Substitutions in a nanobody modeled against a Myroides marinus DUF4840 protein

The nanobody covered a surface of beta strands and neighboring loops on the DUF4840 domain-containing protein of Myroides marinus, where small hydrophobic side chains lay among polar and charged ones. All structures and binding effects here were computed, and none has been tested by experiment.

Target sequence: MNKVIRTKSFMLLFSLVGISFASCSSDDNSNMPVNEPVTLEEINGAYTGKAKIGQGNVVNEVNAAFLVKENVLSFEEFPIKEIVGSVIEDKSKVDETVAKIGKVEYKIDFKATLNNTKTAVIFDFTPKALELNVPEGEAVKKVVANVVAPVQGAFVKQGISVLSFQVDVDKVTVDGTEKGEFVKIKYVFHPFAKKSK

Starting nanobody sequence: QVQLQESGGGLVQAGGSLRLSCAASGNIFSNYDMGWYRQAPGKEREFVAGITNTLIPLYADSVKGRFTISRDNAKNTVYLQMNSLKPEDTAVYYCAVLRSIFLRYFDEYLYWGQGTQVTVSS

Predicted complex (target, then binder):
């Protein structure tokens, strides 16, 4: 019996953090991947990638994009499907309801610092609540999602520049009342590639 | 197969310090991230700090500025220096092997050890 978790035979896989092409060839002392030097200014720009969004045992992936400028990370279209699905009674109408709401902008303030070796920018996010007006039947529910950043984010460069970060929705209120059975929604943006200019 | 053994826990007064170590057996290596989790009684296990295979440390908000994670790949060992300890830091601390700090919610290949108790008294 495994002391913790029995895992598959070949556990030595390449890292999914950053953009590593798990080099298999080198017999020299390059047993550690190397991040290129970066500057704070390099974080600014547009990013695209796939978000992994988990709620309980359900995992969805969606394409997403955000802009980093002036210490704000901005979505023009933040993924809201899981929030809507948590608050409407008829789960068969989630996609229809998301379509009725349309694109939801969301902005996250942050502080960014270079690490000591100047090979990464570390992000401390200060997310604000996300507010939605969610139609259901003839009523409109005012939903407030409490957003937290459970870990620092990072910007690194290995050929291409990528930014990785996470936020969680850990609580929702509907018309001012906290939903008691809410299952945390975990948003993982990793890796998101900086677009070329 | 990987086994992780945490050590360095104990009883300490608020404001004090402890240094946790995690020794890994087996060939765990430069391709994985390493992390520390903790679990207080009656609470869910939570992420504390991680360090990438490129030695970039990332912290949970509740410990940044107070805790420092490091790794020595030659010794297959991860450390957690815990300063300015508070009673709410009381928990069993677990070392873990991660495919990625950012994929920890989804990674079915997570290994973790048996844990070491940290108790911070007021």

Numbering runs sequentially along each chain, without an antibody scheme. Of the binder's three binding loops, CDR1 initially met the target's Met11, Leu12 and Met32, CDR2 reached Asn35, Ala120, Ile122 and Gln152, and CDR3 lay across the strands near Gln166, Val188 and His190. Each variant was built on, and compared with, the best design so far, called the template.

The first variant combined S30A, T52S, Y59R and Y109F, and its predicted effect was strongly negative. In CDR2, Arg59 kept the backbone hydrogen bonds to the target's Gln152 but lost the packing that tyrosine had supplied. Binder Ala30 still touched target Met32, and positions 52 and 109 had no steady contact before or after. The pose shifted, and binder Leu58 and Phe102 lost some packing too.

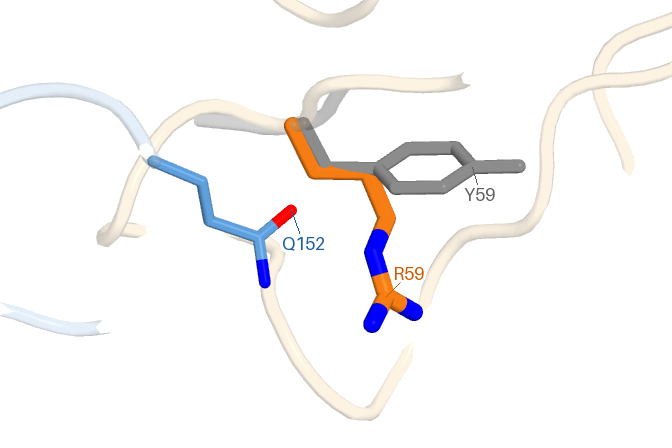
Y59R beside target Gln152, with the old side chain gray, the new one orange and target residues blue. These views use one predicted model apiece and draw its polar contacts as dashes; the text counts only contacts that most of the models share.

Y32N, I56V, L58I and E108D together had a large negative predicted effect. The binder's Tyr32 had packed against target Met11 and Leu12 and hydrogen-bonded to the Leu12 backbone, whereas the shorter asparagine held neither. In a shifted pose, Val56 retained target Ala120, and Ile58 kept Gln152 but left Ile122. Position 108 had been peripheral. The blame could not be assigned to one substitution.

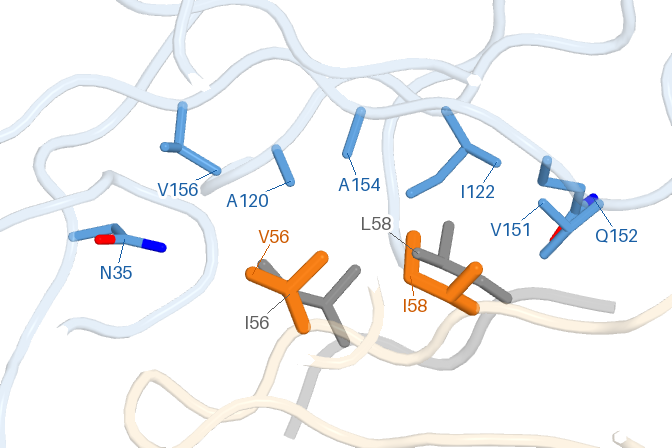
I56V and L58I near target Ala120, Ile122 and Gln152.

Pairing Y32N with Y105F was also strongly negative in the prediction. The CDR1 contacts vanished again. In CDR3, Phe105 still lay against the target's Lys186 but lost Gln166 and, lacking a hydroxyl, the hydrogen bond to Asp168. The binder moved, bringing its Leu103 against target Lys52.

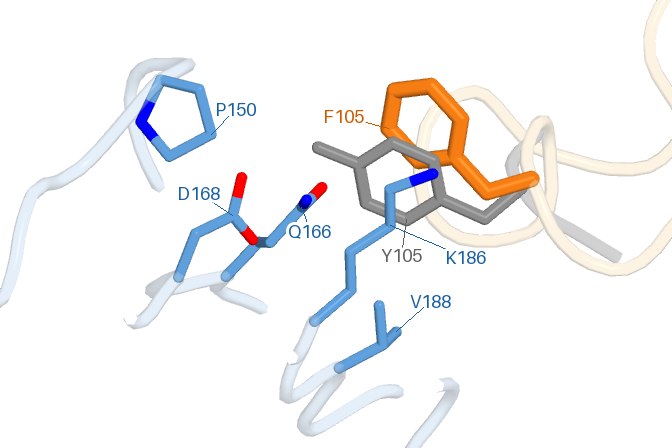
Y105F among target Gln166, Asp168 and Lys186.

For I56H with Y105N, the predicted effect was sharply negative, and no reliable binding arrangement emerged. Polar side chains replaced the isoleucine on target Ala120 and the ring on target Gln166 and Lys186. Lost nonpolar packing was a plausible cause, though there were no new contacts to inspect.

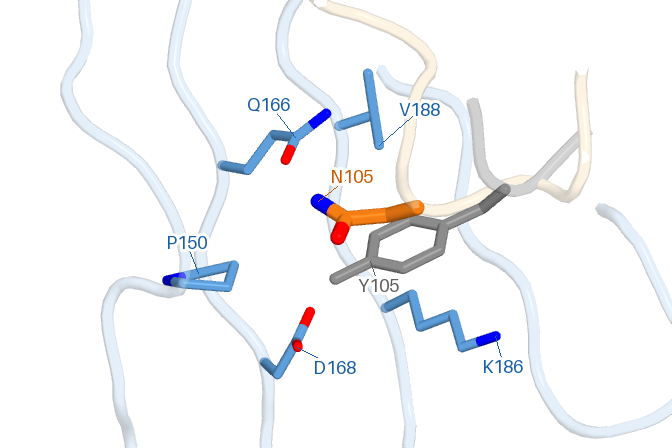
Y105N superimposed on the template's pose, near target Gln166, Asp168 and Lys186.

A strongly negative predicted effect followed L58Y, F102Y, L110G and Y111F. The binder adopted a different pose altogether. Its Phe102 had rested on target Gly153, Ser164, Phe165 and His190, but Tyr102 sat by Ala120 and Ile122 and hydrogen-bonded to Asn115. Binder Tyr58 found no steady partner, and positions 110 and 111 lost their faint contacts. The original site may have accommodated the added hydroxyl or the bulkier residue 58 poorly.

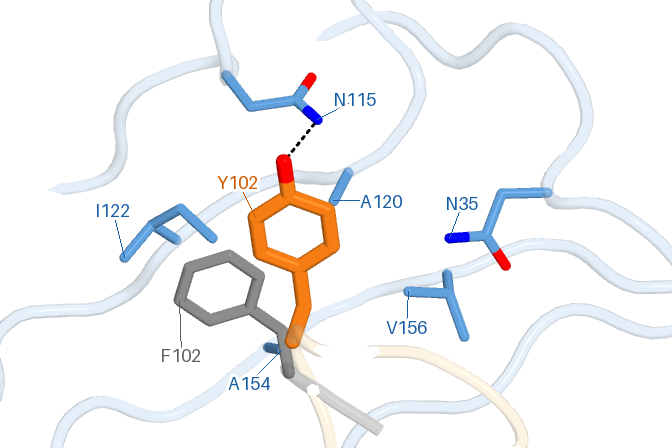
F102Y near target Asn115, Ala120 and Ile122, with the old binder superimposed on the new pose.

The variant carrying Y32I, S100V, E108D and L110R had a markedly negative predicted effect and could not be placed with confidence. Isoleucine could not supply the side-chain hydrogen bond that binder Tyr32 had made to target Leu12, and valine removed a polar group beside target His190. The other two positions had only grazed the target's N-terminal segment.

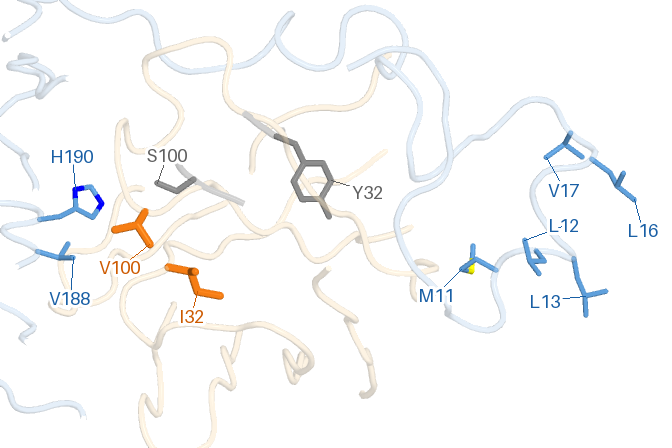
S100V and Y32I with target Met11, Leu12 and His190.

R99F, S100K, F102S and Y105L, all in CDR3, gave a large negative predicted effect. No dependable pose was found. Binder positions 99 and 100 had made only slight contact, but serine at 102 and leucine at 105 removed rings that had lain on target His190 and Lys186, respectively. Shrinking the well-packed Phe102 was one likely cost.

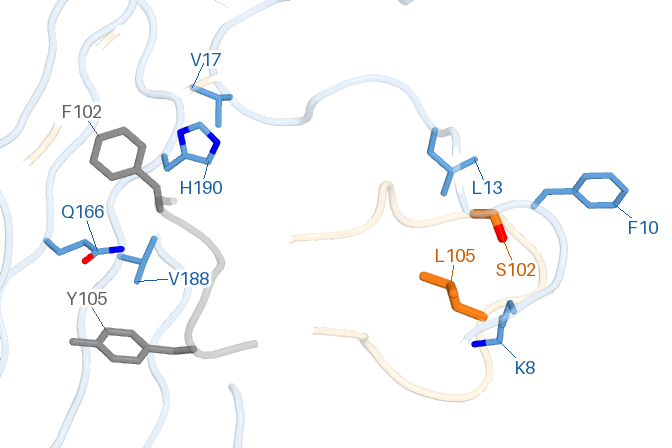
F102S and Y105L superimposed on the template's pose, near target Gln166, Val188 and His190.

With L58E and I101F, the prediction was strongly negative and the placement uncertain. Binder Leu58 had packed against target Ile122 and Gln152, while Ile101 had no steady contact. A carboxylate is costly to shield from water beside a hydrophobic side chain, which made glutamate the more obvious suspect.

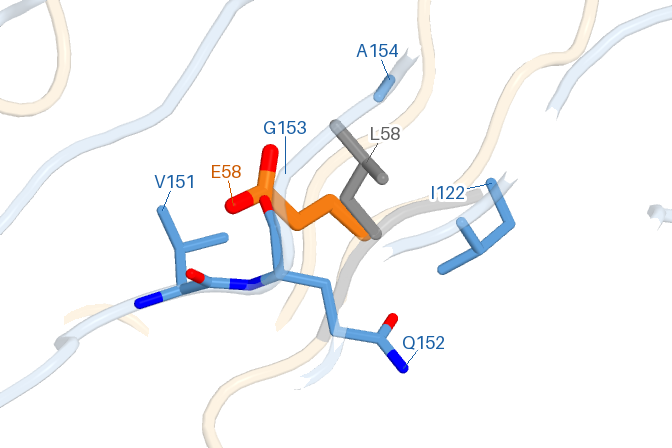
L58E superimposed on the template's pose, near target Ile122, Val151 and Gln152.

The predicted effect of T54S, S100A, L103G and Y105R was heavily negative, again without a trustworthy pose. Serine trimmed the threonine on target Asn35, while alanine and glycine pared back side chains near target His190. Binder Arg105 might also have been repelled by the target's Lys186, against which the tyrosine had packed.

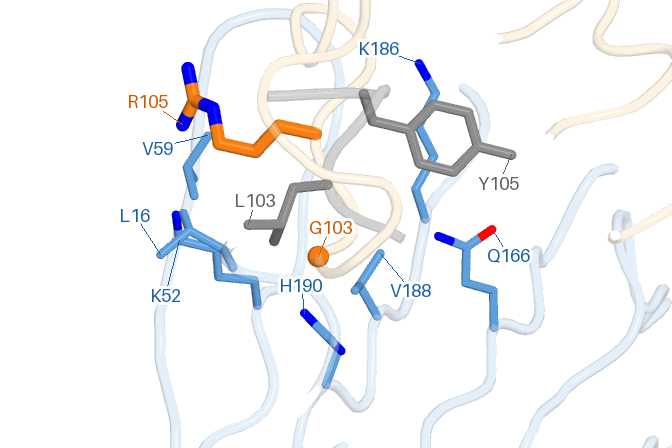
Y105R and L103G superimposed on the template's pose, near target Lys186, Val188 and His190.

R99P with Y111W had a negative predicted effect. Binder Pro99 lost arginine's faint contact with target Leu13 and Ser15, and Trp111, like the tyrosine, only brushed the N-terminal segment. Elsewhere, binder Phe102 left target Gly153 and Tyr105 lost its hydrogen bond to target Asp168, suggesting that proline might have reshaped CDR3.

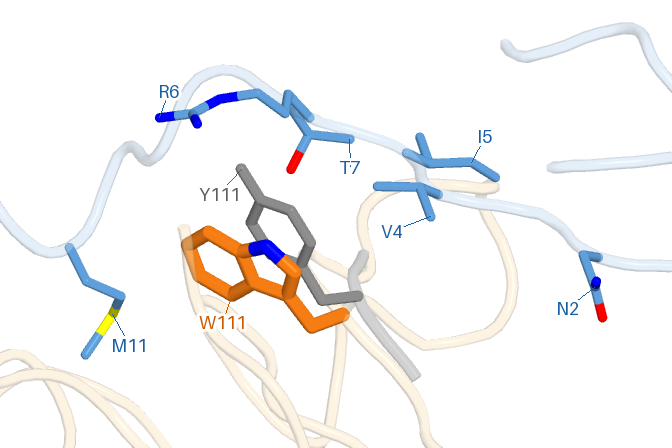
Y111W beside target Val4, Ile5 and Arg6.

The prediction was also negative for R104H and E108W. The binder's long Arg104 had packed on target Val151 and hydrogen-bonded to Gln166, and the shorter histidine did neither. Trp108 merely grazed target Ile5 and Thr7. Binder Phe102 and Leu103 picked up contacts, apparently too little to compensate, while Phe102 lost target Gly153 and Tyr105 lost target Asp168.

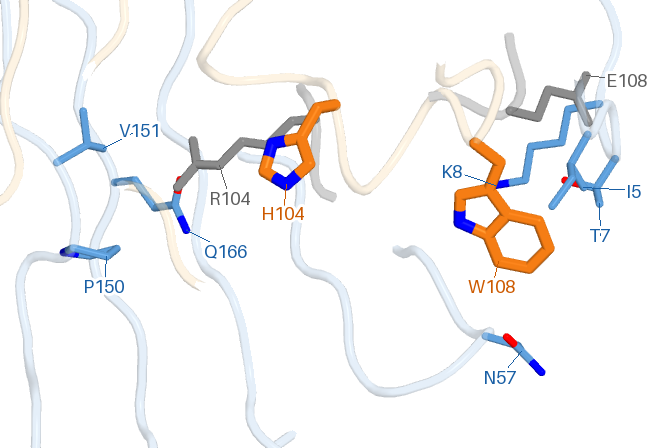
E108W and R104H with target Ile5, Thr7, Val151 and Gln166.

Combining L58V, Y59F, R104M and Y105L produced a strongly negative predicted effect and left the pose unresolved. Both CDR2 substitutions altered residues packed on the target's Gln152. In CDR3, methionine and leucine could not reproduce the side-chain hydrogen bonds to target Gln166 and Asp168, so several parts of the interface were disturbed at once.

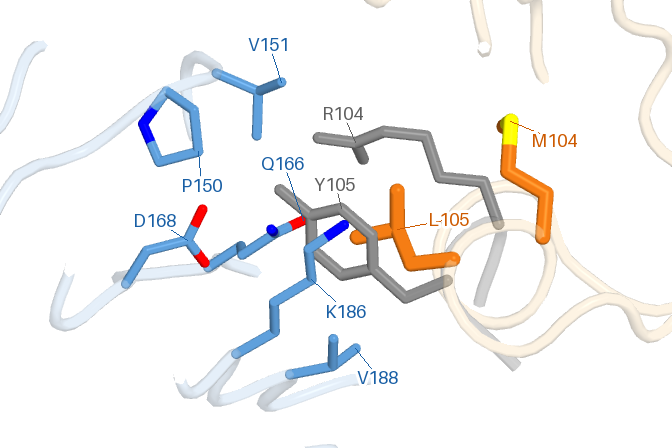
Y105L and R104M near target Val151, Gln166 and Asp168.

N31S and P57A had a positive predicted effect, and this variant became the template. Binder position 31 had no steady contact before or after, and position 57 still only skimmed target Ile122 and Gln152, so these contacts did not explain the gain. In the new template, binder Ser100 hydrogen-bonded to target His190 and Tyr105 to target Gln166.

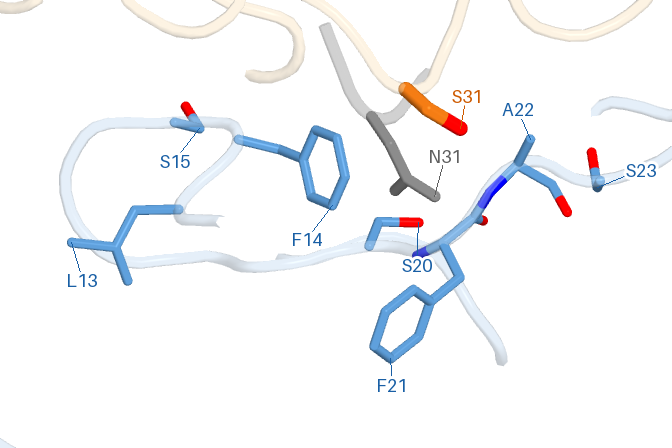
N31S near target Leu13, Phe14 and Ser15.

On that background, D33M, T54Y, I56Y and R99Y were strongly negative in predicted effect, with no credible pose. Binder Thr54 had fitted against target Pro33 and Asn35, hydrogen-bonding to the latter, and Ile56 had rested on Ala120. Large rings might have crowded these sites. Binder Arg99 had touched target Phe10, while Asp33 had no steady partner.

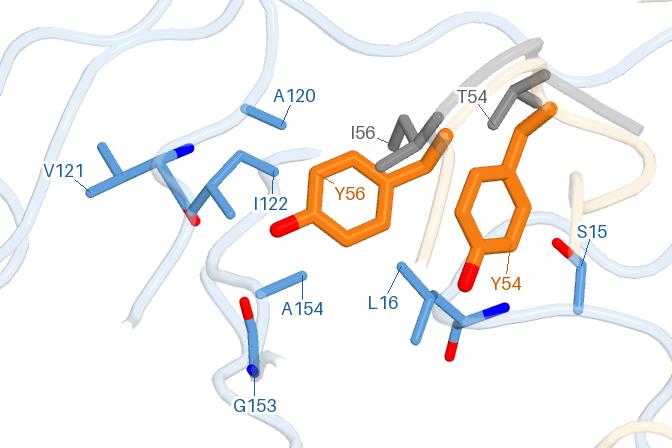
T54Y and I56Y superimposed on the template's pose, near target Ala120, Val121 and Ile122.

A large negative predicted effect accompanied I28Y, S30D, T52S and S100K. Only position 100 had been in steady contact, and lysine replaced serine's hydrogen bond to target His190 with a glancing touch, perhaps because it was too long. As the pose shifted, binder Asp61 gained a backbone hydrogen bond to target Pro150, but Leu58 lost target Ile122 and Tyr105 lost its bond to target Gln166.

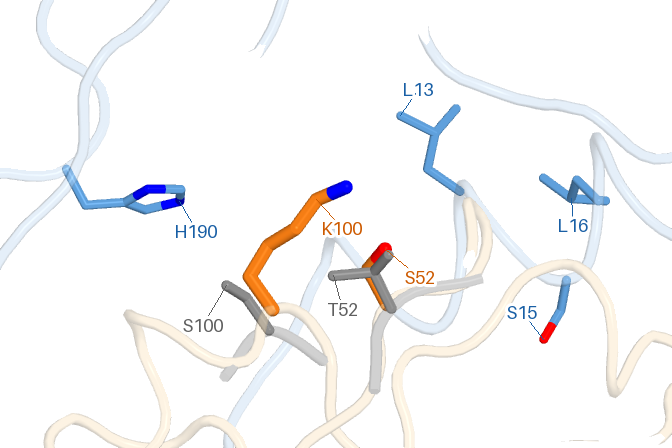
S100K and T52S with target Leu13, Ser15 and His190.

For N53E, T54A, R99P and Y105F, the predicted effect was strongly negative. In a shifted pose, binder Glu53 traded packing on target Pro33 for a hydrogen bond to Ser15, while Ala54, without a hydroxyl, scarcely reached Asn35. Pro99 left target Phe10, and Phe105 lay on target Lys186 and Val188 without bonding to Gln166.

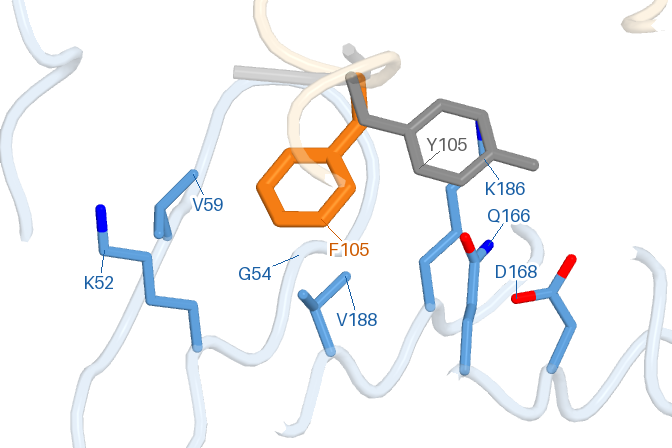
Y105F among target Gln166, Lys186 and Val188.

N53R, L58I, S100D and Y105P gave a positive predicted effect and formed the next template. Binder Asp100 both hydrogen-bonded to and packed on target His190, a natural partner for a carboxylate. Pro105 gave up target Gln166 but packed on Lys186 and Val188 and made a backbone hydrogen bond to Lys186. Ile58 moved to target Val151, while Arg53 left Pro33 and grazed Met32. The shifted pose also added a backbone bond from binder Asp61 to target Pro150. Tyrosine was therefore dispensable at 105, although no single substitution could be credited.

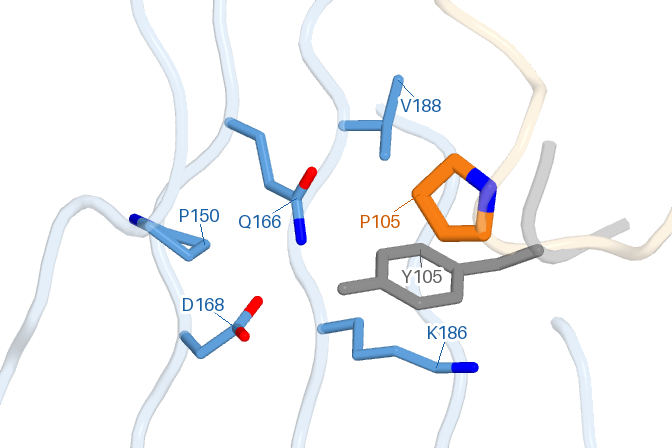
Y105P beside target Gln166, Lys186 and Val188.

With Y32N, I56V, E108N and Y109A, the predicted effect was positive, and all four were kept. Binder Val56 retained target Ala120 but released Asn35 and Thr119, and Thr54 gained packing on Asn35 as the pose shifted. Positions 32, 108 and 109 had no steady contacts before or after, so the cause remained unclear. Y32N had appeared in unfavorable variants earlier, but Tyr32 now had no contacts to lose, which may explain why it could be replaced.

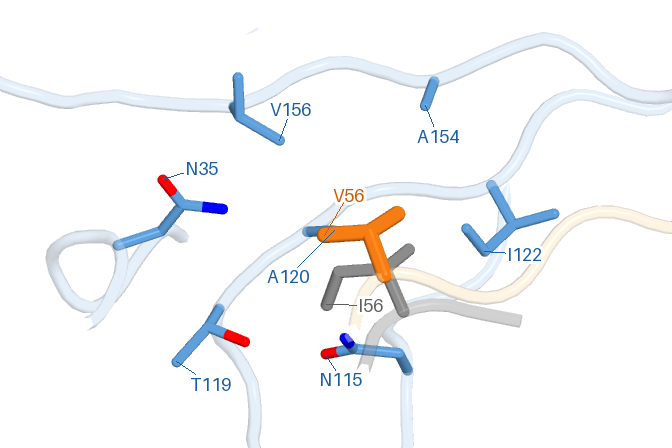
I56V near target Asn35, Thr119 and Ala120.

This variant was the best overall, with a confidently modeled interface and a large positive predicted effect relative to the start. It carried N31S, Y32N, N53R, I56V, P57A, L58I, S100D, Y105P, E108N and Y109A.

Final nanobody sequence: QVQLQESGGGLVQAGGSLRLSCAASGNIFSSNDMGWYRQAPGKEREFVAGITRTLVAIYADSVKGRFTISRDNAKNTVYLQMNSLKPEDTAVYYCAVLRDIFLRPFDNALYWGQGTQVTVSS

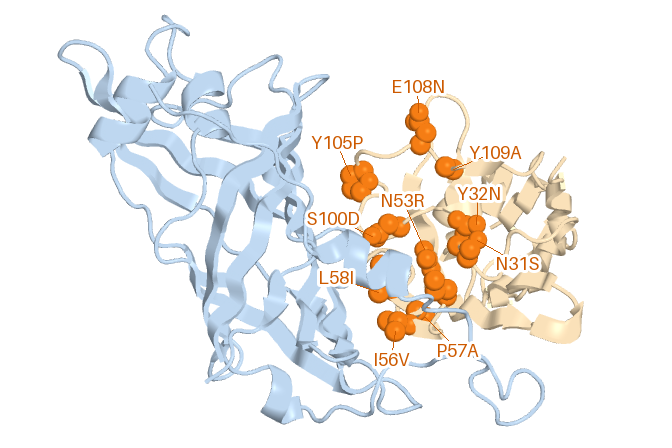
The final complex, with the target pale blue, the binder pale orange and side chains that differ from the start as orange spheres.

The predictions favored a binder that covered the target's strands with nonpolar CDR3 side chains and added well-placed polar groups. Binder Phe102 lay on target Ala154, Ser164 and His190, Leu103 on His190, and compact Pro105 on Val188. Phe106, never varied, spanned target Lys52, Ile53, Gly54, Val59 and Val188. A short hydrogen-bonding residue at binder position 100, finally aspartate, suited target His190, and arginine at 104 reached both Val151 and Gln166.

In CDR2, the models favored threonine at 54 for target Asn35, modest aliphatic residues at 56 for Ala120 and at 58 for Val151 and Gln152, and Tyr59 packed and backbone-bonded against Gln152. The framework contributed too, through binder Phe47 on target Val151, Asp61 bonded to the Pro150 backbone, and a salt bridge from binder Lys64 to target Asp124.

The predictions argued against bulky rings at binder positions 54, 56 and 58, charge at 58, lysine at 100, and replacing Phe102 or Arg104. Because every variant combined substitutions, these preferences remained inferences from groups of changes.